Side-chain swaps in a minibinder for an arsenate reductase related protein

The target is a glutaredoxin-family, arsenate reductase related protein from Lactobacillaceae.

Target sequence: MIKMYFHAKTTAVTKAMKWLANHDAKFTARDIKKQPLTRDEILYMLSLTEEGTDDLISTRSKAYKALPASVQDMGMNELVDLLQKNPGILKNPIVVDRNKLATGFDLETIREFVPASYRKKELASFFKILNGSKNSLGVSPA

Starting binder sequence: QRPEFRLIFRLLRQLRISLYKAKKNGEDMEKVLEEFLGIGREAFKDDPDLLKEFEYQARAAFKEVEEEEEEQ

Predicted complex (target, then binder):
């Protein structure tokens, strides 16, 4: 099951939800200001990243820049506590499923969440269009 | 972030990849888990709390992958 986590209803969140729905990708969405991430959820997300916290935290955000410099030396428990209490420093949205993670709305990464059934249906539709085009060209009114 | 955090998360990511591959190929997932637990014991031998966290998260990843239904 695809899980979407967000802390603000931005255009990126709306676009991601709409895009997933338009591609038959079932998902759940959770406002992590109202229902914070658990420790296990945070560590699970980090285990899906290439670069750890750099892939989940918006380091250019005002919320992150307002944090004390000591956060760079914090331990694992302090990191979890920070993210649970300050979801606004996270990229938005975060979308996870199995071994896949996407942040924000980016067509290159969110395409990985398209179901196999949808891809098969899209391919079949493409062949119908191609065959119809060939029939139009092969049947000589033209 | 601290270098050891980057290492633990990279190891957990590699473990998940290897577990999914083993499951898809009908290979021994427990052997994959034991291999990564060994790597973690060496990598985190000087940090007992981080080693304990790695082992907990590795076993949780194993259970999650083992119980997950195939999409197709």
């Amino acid at each position: 099951m695809i899980k979407m986590y967000f802390h603000a209803k931005t255009t990126a969140v709306t676009k991601a939800m709409k895009w997933l729905a338009n591609h038959d990708a079932k998902f759940t969405a959770r406002d992590i200001k109202k229902q914070p991430l658990t420790r296990d959820e945070i560590l699970y997300m980090l285990s899906l990243t290439e670069e750890g916290t750099d892939d989940l935290i918006s380091t250019r955000s005002k919320a992150y820049k307002a944090l004390p410099a000591s956060v760079q030396d914090m331990g694992m428990n302090e990191l979890v506590d920070l993210l649970q209490k300050n979801p606004g420093i996270l990229k938005n949205p975060i979308v996870v499923d199995r071994n896949k993670l996407a942040t924000g709305f980016d067509l290159e990464t969110i395409r990985e969440f398209v179901p196999a059934s949808y891809r098969k249906k899209e391919l079949a539709s493409f062949f119908k269009i191609l065959n119809g085009s060939k029939n139009s060209l092969g049947v000589s009114p033209a | 972030q601290r270098p050891e955090f980057r290492l633990i998360f990279r190891l957990l990511r590699q473990l998940r990849i290897s577990l999914y591959k083993a499951k898809k190929n009908g290979e021994d997932m427990e052997k994959v888990l034991e291999e990564f637990l060994g790597i973690g014991r060496e990598a985190f031998k000087d940090d007992p709390d981080l080693l304990k966290e790695f082992e907990y998260q590795a076993r949780a990843a194993f259970k999650e992958v083992e119980e997950e239904e195939e999409e197709q």

Every structure and binding outcome here is a computed prediction rather than a measurement.

Problem: Is swapping binder Arg13 to Trp a predicted improvement over the starting design?

Solution: No, it's a large step backward. Arg13, in the first helix, forms a salt bridge with target Glu50, while the Trp variant has no reliable docking position. Trading that positive charge for a bulky, neutral ring is a likely cause.

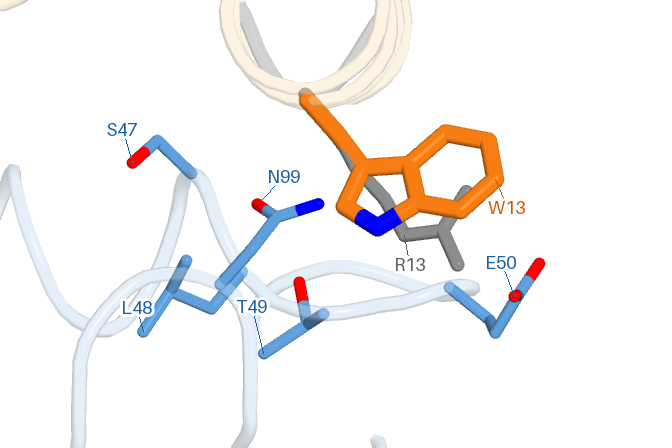
Arg13 to Trp, overlaid on the earlier pose near target Glu50, with the old side chain gray, the new one orange and target residues blue. The close-ups each come from a single predicted structure, whose polar contacts are dashed; only those that persist from model to model count as bonds in the text.

Problem: Would swapping binder Phe5 to Ile, Ile17 to Ser and Glu68 to Arg make predicted binding better or worse?

Solution: Far worse. Phe5 rests against target Gly75 and Met76, Ile17 grazes target Asn99, and Glu68 pairs with target Arg98. The variant cannot be placed confidently. Arg68 might repel Arg98, but no single swap can be blamed.

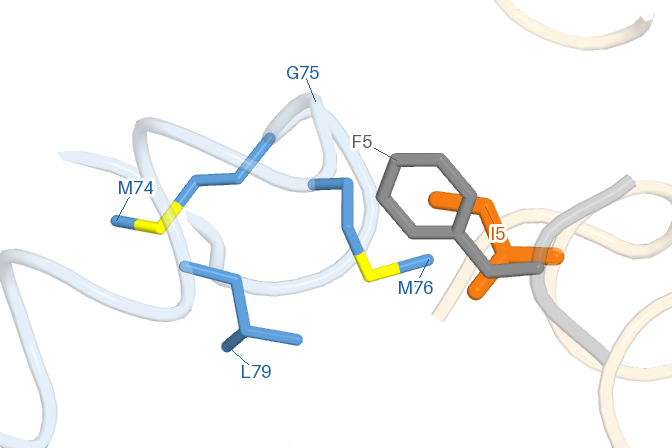
Phe5 to Ile beside target Gly75 and Met76.

Problem: Is binder Tyr20 to Arg tolerated without loss of predicted affinity?

Solution: No, predicted affinity falls sharply. Tyr20 lies against target Arg98 and Asn99, and with Arg there the pose becomes uncertain. A neutral ring plausibly suits this positive patch better than another positive charge.

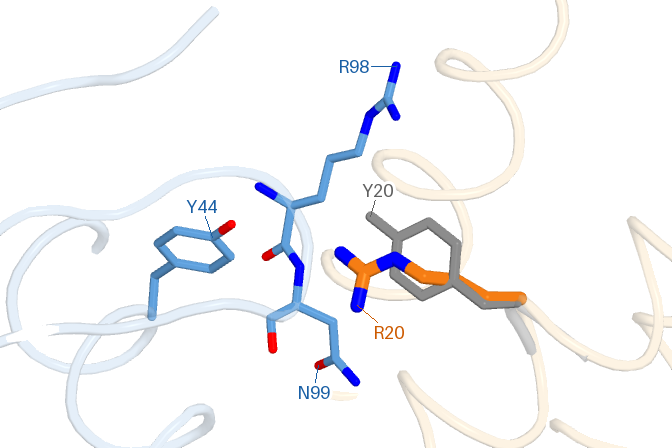
Tyr20 to Arg, overlaid on the earlier pose near target Arg98 and Asn99.

Problem: Would binder Glu69 to Gln hurt how the design sticks to the target?

Solution: No, it's predicted to help. In the binder's tail, Glu69 only brushes target Arg98, whereas Gln69 hydrogen-bonds to it through the backbone. Binder Glu71 loses its salt bridge to Arg98, and binder Glu53 its packing on target Leu43, so the contacts don't fully explain the gain. This becomes the baseline, the design that further swaps build on.

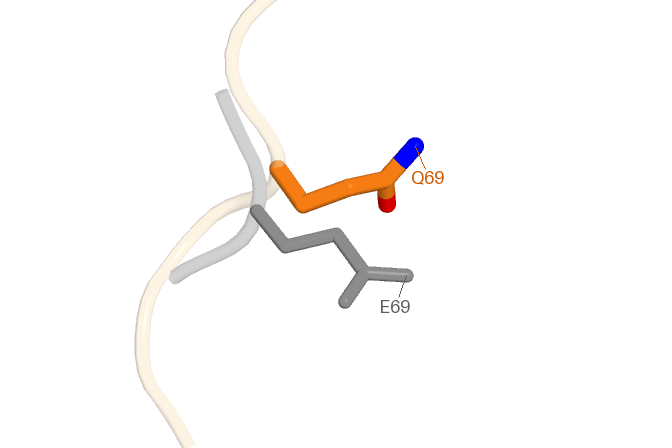
Glu69 to Gln, with no target residue close enough to draw.

Problem: Is modeled binding impaired by swapping binder Arg13 to Ile and Glu71 to Gln?

Solution: Yes, severely. Arg13 contacts target Ser47 and Leu48 and pairs with Glu50, while Glu71 hardly reaches target Arg98. No dependable complex emerges for the variant. The earlier Trp result makes losing Arg13 the main suspect, though this trial doesn't isolate it.

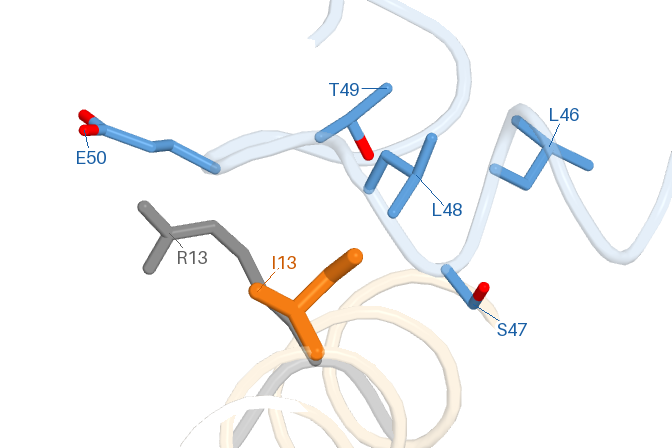
Arg13 to Ile, overlaid on the earlier pose near target Ser47, Leu48 and Glu50.

Problem: Is binder Gln57 to Phe predicted to be beneficial, detrimental or neutral?

Solution: Strongly detrimental. Gln57, in the third helix, sits against target Leu43, but Phe leaves the docking unresolved. The charged target residues Arg39 and Asp40 are nearby, so a large nonpolar ring may fit poorly.

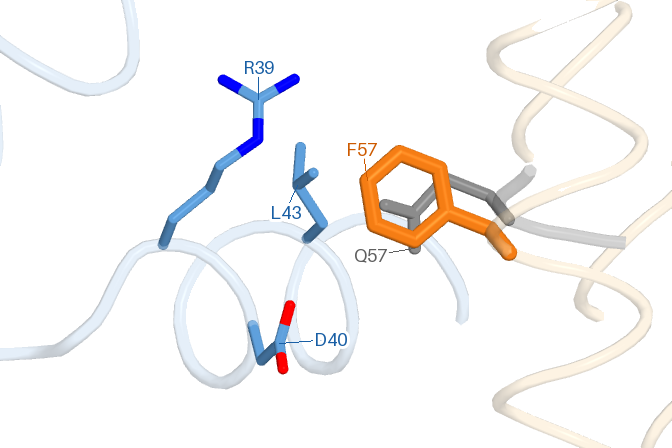
Gln57 to Phe near target Arg39, Asp40 and Leu43.

Problem: Does swapping binder Gln1 to Arg, Arg6 to Pro and Glu64 to Tyr improve on the baseline?

Solution: No, it's a major predicted setback. Gln1 and Glu64 make only glancing contacts, but Arg6 forms salt bridges with target Glu51 and Asp54. Proline removes that charge and tends to disrupt helices, which may explain the variant's uncertain placement, although the other swaps could contribute.

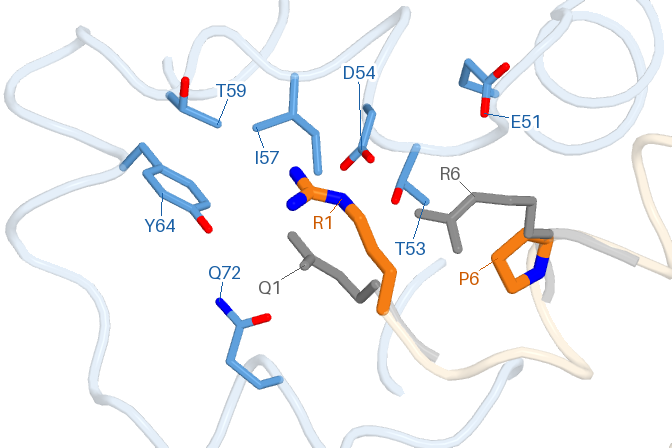
Gln1 to Arg and Arg6 to Pro, overlaid on the earlier pose near target Glu51, Thr53 and Asp54.

Problem: Would the binder's Phe9 to Tyr variant bind better or worse than the baseline?

Solution: Much worse, by prediction. Phe9 nestles against target Leu43, Leu46 and Met76, and Tyr yields no trustworthy pose. Its added hydroxyl probably lacks room or a hydrogen-bond partner in this greasy patch.

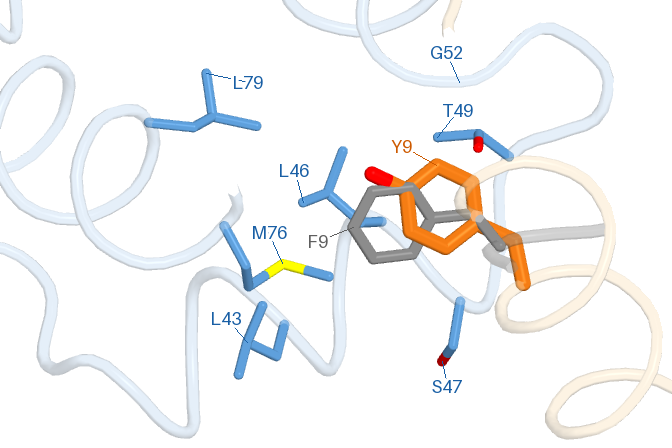
Phe9 to Tyr among target Leu43, Leu46 and Met76.

Problem: Are binder Gln1 to Met and Ile8 to Phe tolerated without loss of predicted affinity?

Solution: Yes, and predicted affinity improves greatly. Where Gln1 only skimmed the surface, Met1 packs against target Leu46, Gly52 and Thr53. Phe8 settles on target Met76, which Ile8 scarcely reached. Binder Arg2 also gains a hydrogen bond to the backbone of target Asp73. Fuller nonpolar packing is the likely reason, and both swaps enter the baseline with their separate effects unknown.

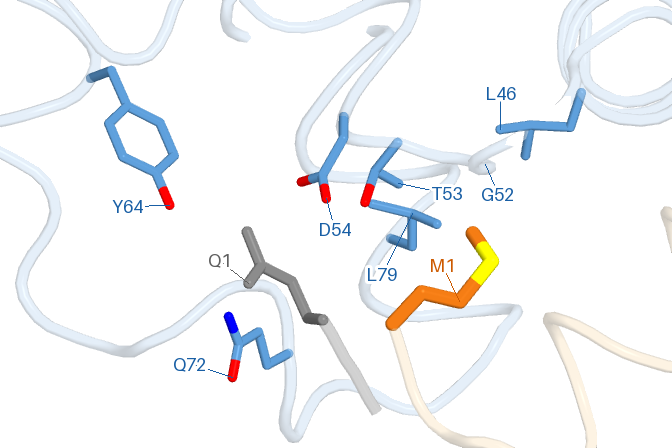
Gln1 to Met near target Leu46, Gly52 and Thr53.

Problem: Would binder Phe5 to Leu hurt the design's hold on the target?

Solution: No, it's expected to help. Leu keeps the contacts with target Gly75 and Met76. Meanwhile binder Arg2 gains packing on target Asp73 and Met74, and binder Glu53 on target Met76. The smaller side chain may let its neighbors settle closer. Leu5 joins the baseline.

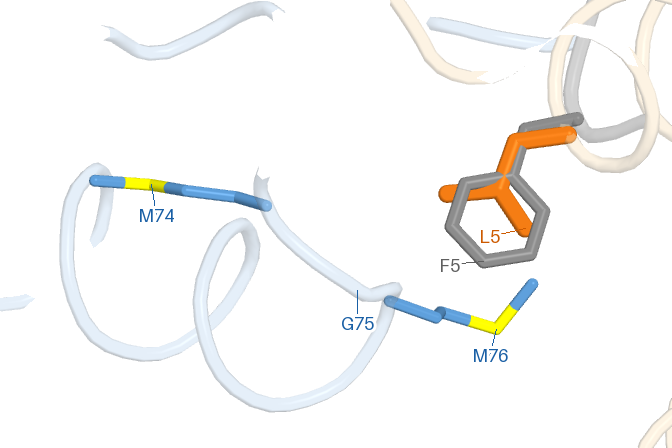
Phe5 to Leu beside target Met74, Gly75 and Met76.

Problem: Is predicted binding impaired by binder Phe9 to His?

Solution: Yes, badly. His still touches target Leu43 and Leu46 but loses Ser47 and Met76, and binder Leu12 also comes off target Ser47. Together with the Tyr result, this suggests that the site prefers a fully nonpolar ring.

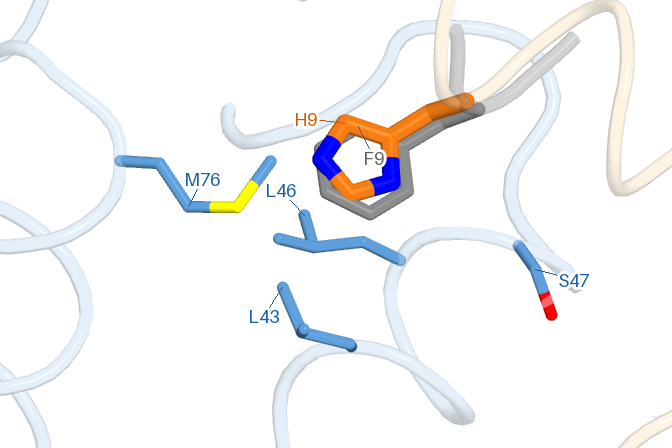
Phe9 to His among target Leu43, Leu46, Ser47 and Met76.

Problem: Which label fits binder Ala60 to Leu, Glu68 to Tyr and Gln69 to Pro together: beneficial, detrimental or neutral?

Solution: Beneficial, in the prediction. Leu60 reaches target Asp40, where Ala had no lasting contact. Glu68 paired with target Arg98 but sat near the like-charged Asp97. Tyr68 packs against both, and hydrogen-bonds to Asp97 and the backbone of the target's Met1. Pro69 gives up the backbone bond to Arg98. Added packing and less repulsion may outweigh the losses, and all three swaps carry forward.

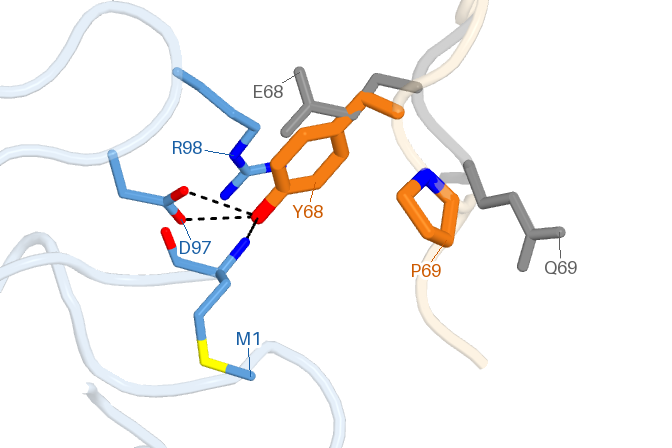
Glu68 to Tyr and Gln69 to Pro, with target Met1, Asp97 and Arg98.

Problem: Is binder Arg16 to Lys an improvement over the baseline?

Solution: No, it's a predicted step backward. Both side chains lie against target Tyr44 and hydrogen-bond to target Ser47, so local contacts don't explain the drop. Farther off, binder Glu71 loses a hydrogen bond to the backbone of target Ala116.

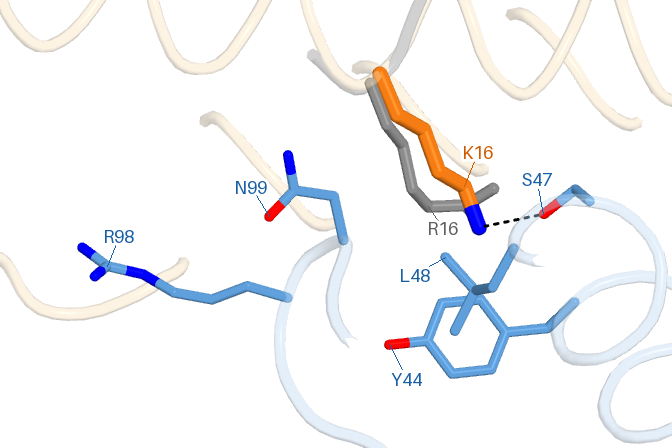
Arg16 to Lys near target Tyr44 and Ser47.

Problem: Would binder Glu64 to Met make modeled binding better or worse?

Solution: Neither; it's about the same. Met packs against target Tyr44, which Glu only grazed, and the backbone of binder Pro69 bonds to target Arg98. These extra contacts bring no clear benefit, so the baseline keeps Glu64.

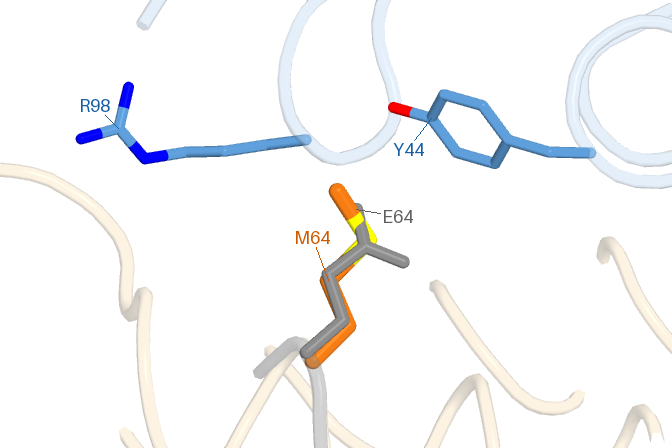
Glu64 to Met near target Tyr44 and Arg98.

Problem: Is binder Ile17 to Arg tolerated without loss of predicted affinity?

Solution: Yes, with predicted affinity essentially unchanged. Ile17 leans on target Asn99 while Arg barely meets it, and binder Glu71 loses its bond to target Ala116. Neither contact appears essential. The baseline keeps Ile17.

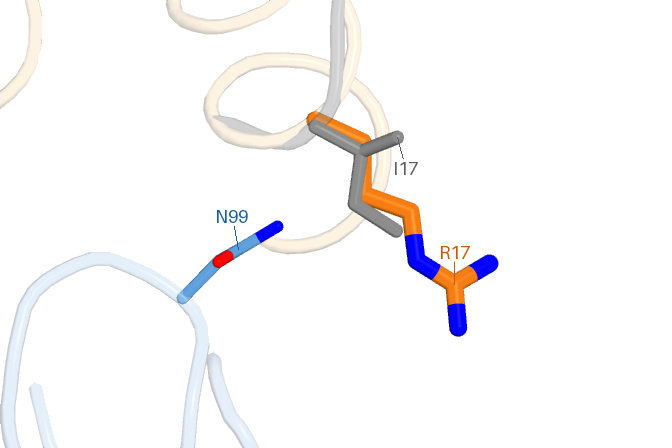
Ile17 to Arg beside target Asn99.

Problem: Would binder Met29 to Leu, Glu42 to Ser and Gln72 to Glu hurt binding?

Solution: No, no real effect is predicted. Positions 29 and 42, in the second helix, make no persistent target contact before or after. Position 72 goes from brushing target Ala116 and Lys120 to brushing Ser117 and Lys120. All three seem peripheral, and none is kept.

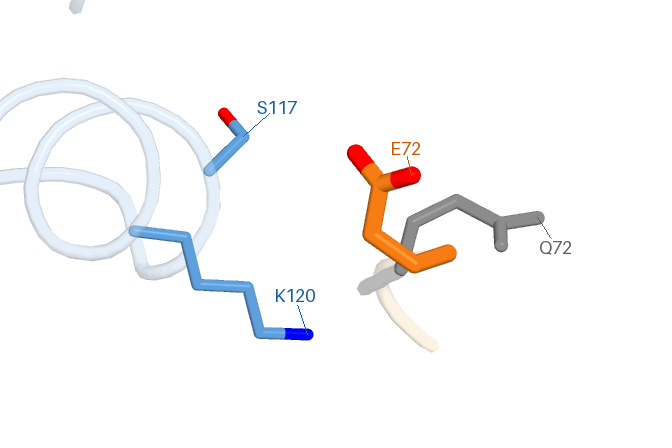
Gln72 to Glu near target Ser117 and Lys120.

Problem: Is computed binding impaired by binder Glu53 to Phe?

Solution: No, it's preserved. Phe retains packing on target Leu43 and Met76, shedding both a salt bridge with target Arg39 and a like-charge encounter with target Asp40. Those changes, along with hydrogen bonds gained and lost elsewhere, may roughly cancel. Glu53 stays.

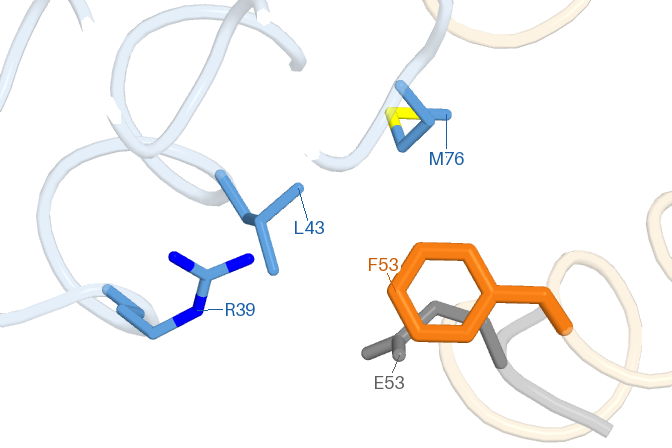
Glu53 to Phe near target Arg39, Leu43 and Met76.

The best design differs from the start by Gln1 to Met, Phe5 to Leu, Ile8 to Phe, Ala60 to Leu, Glu68 to Tyr and Glu69 to Pro, by way of Gln. It has a confidently modeled interface and is predicted to bind far better than the starting design.

Final binder sequence: MRPELRLFFRLLRQLRISLYKAKKNGEDMEKVLEEFLGIGREAFKDDPDLLKEFEYQARLAFKEVEEYPEEQ

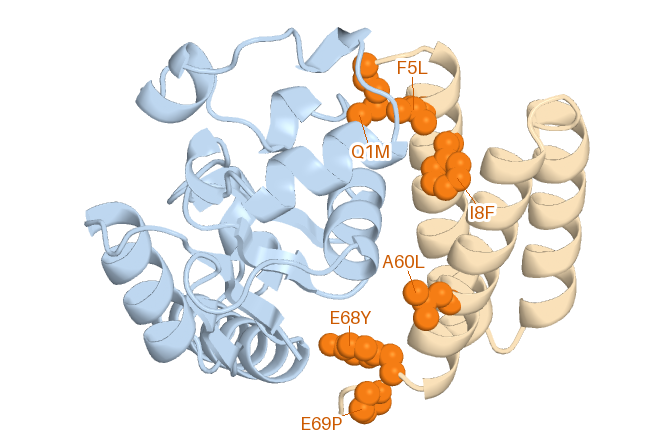
The final complex, with the target pale blue, the binder pale orange and side chains that differ from the start as orange spheres.

The predictions favor nonpolar side chains over the target surface around Leu43, Leu46 and Met76. On the binder, that means Phe at position 9, Leu rather than Phe at 5, and Met1 with Phe8, which are tested only as a pair. Beside this patch, they favor binder Arg13 facing target Glu50, Arg16 facing target Tyr44 and Ser47, and polar Gln57 facing target Asp40 and Leu43. Around target Asp97, Arg98 and Asn99, neutral aromatics fare well: binder Tyr20, and Tyr68 in combination with Leu60 and Pro69.

Binder positions 17, 29, 42, 53, 64 and 72 tolerate the swaps tried in the neutral trials. The predictions argue against a polar ring at 9, a hydrophobic replacement for Arg13, Lys at 16, Arg at 20, a bulky ring at 57 and, less certainly, proline in place of Arg6 in the first helix.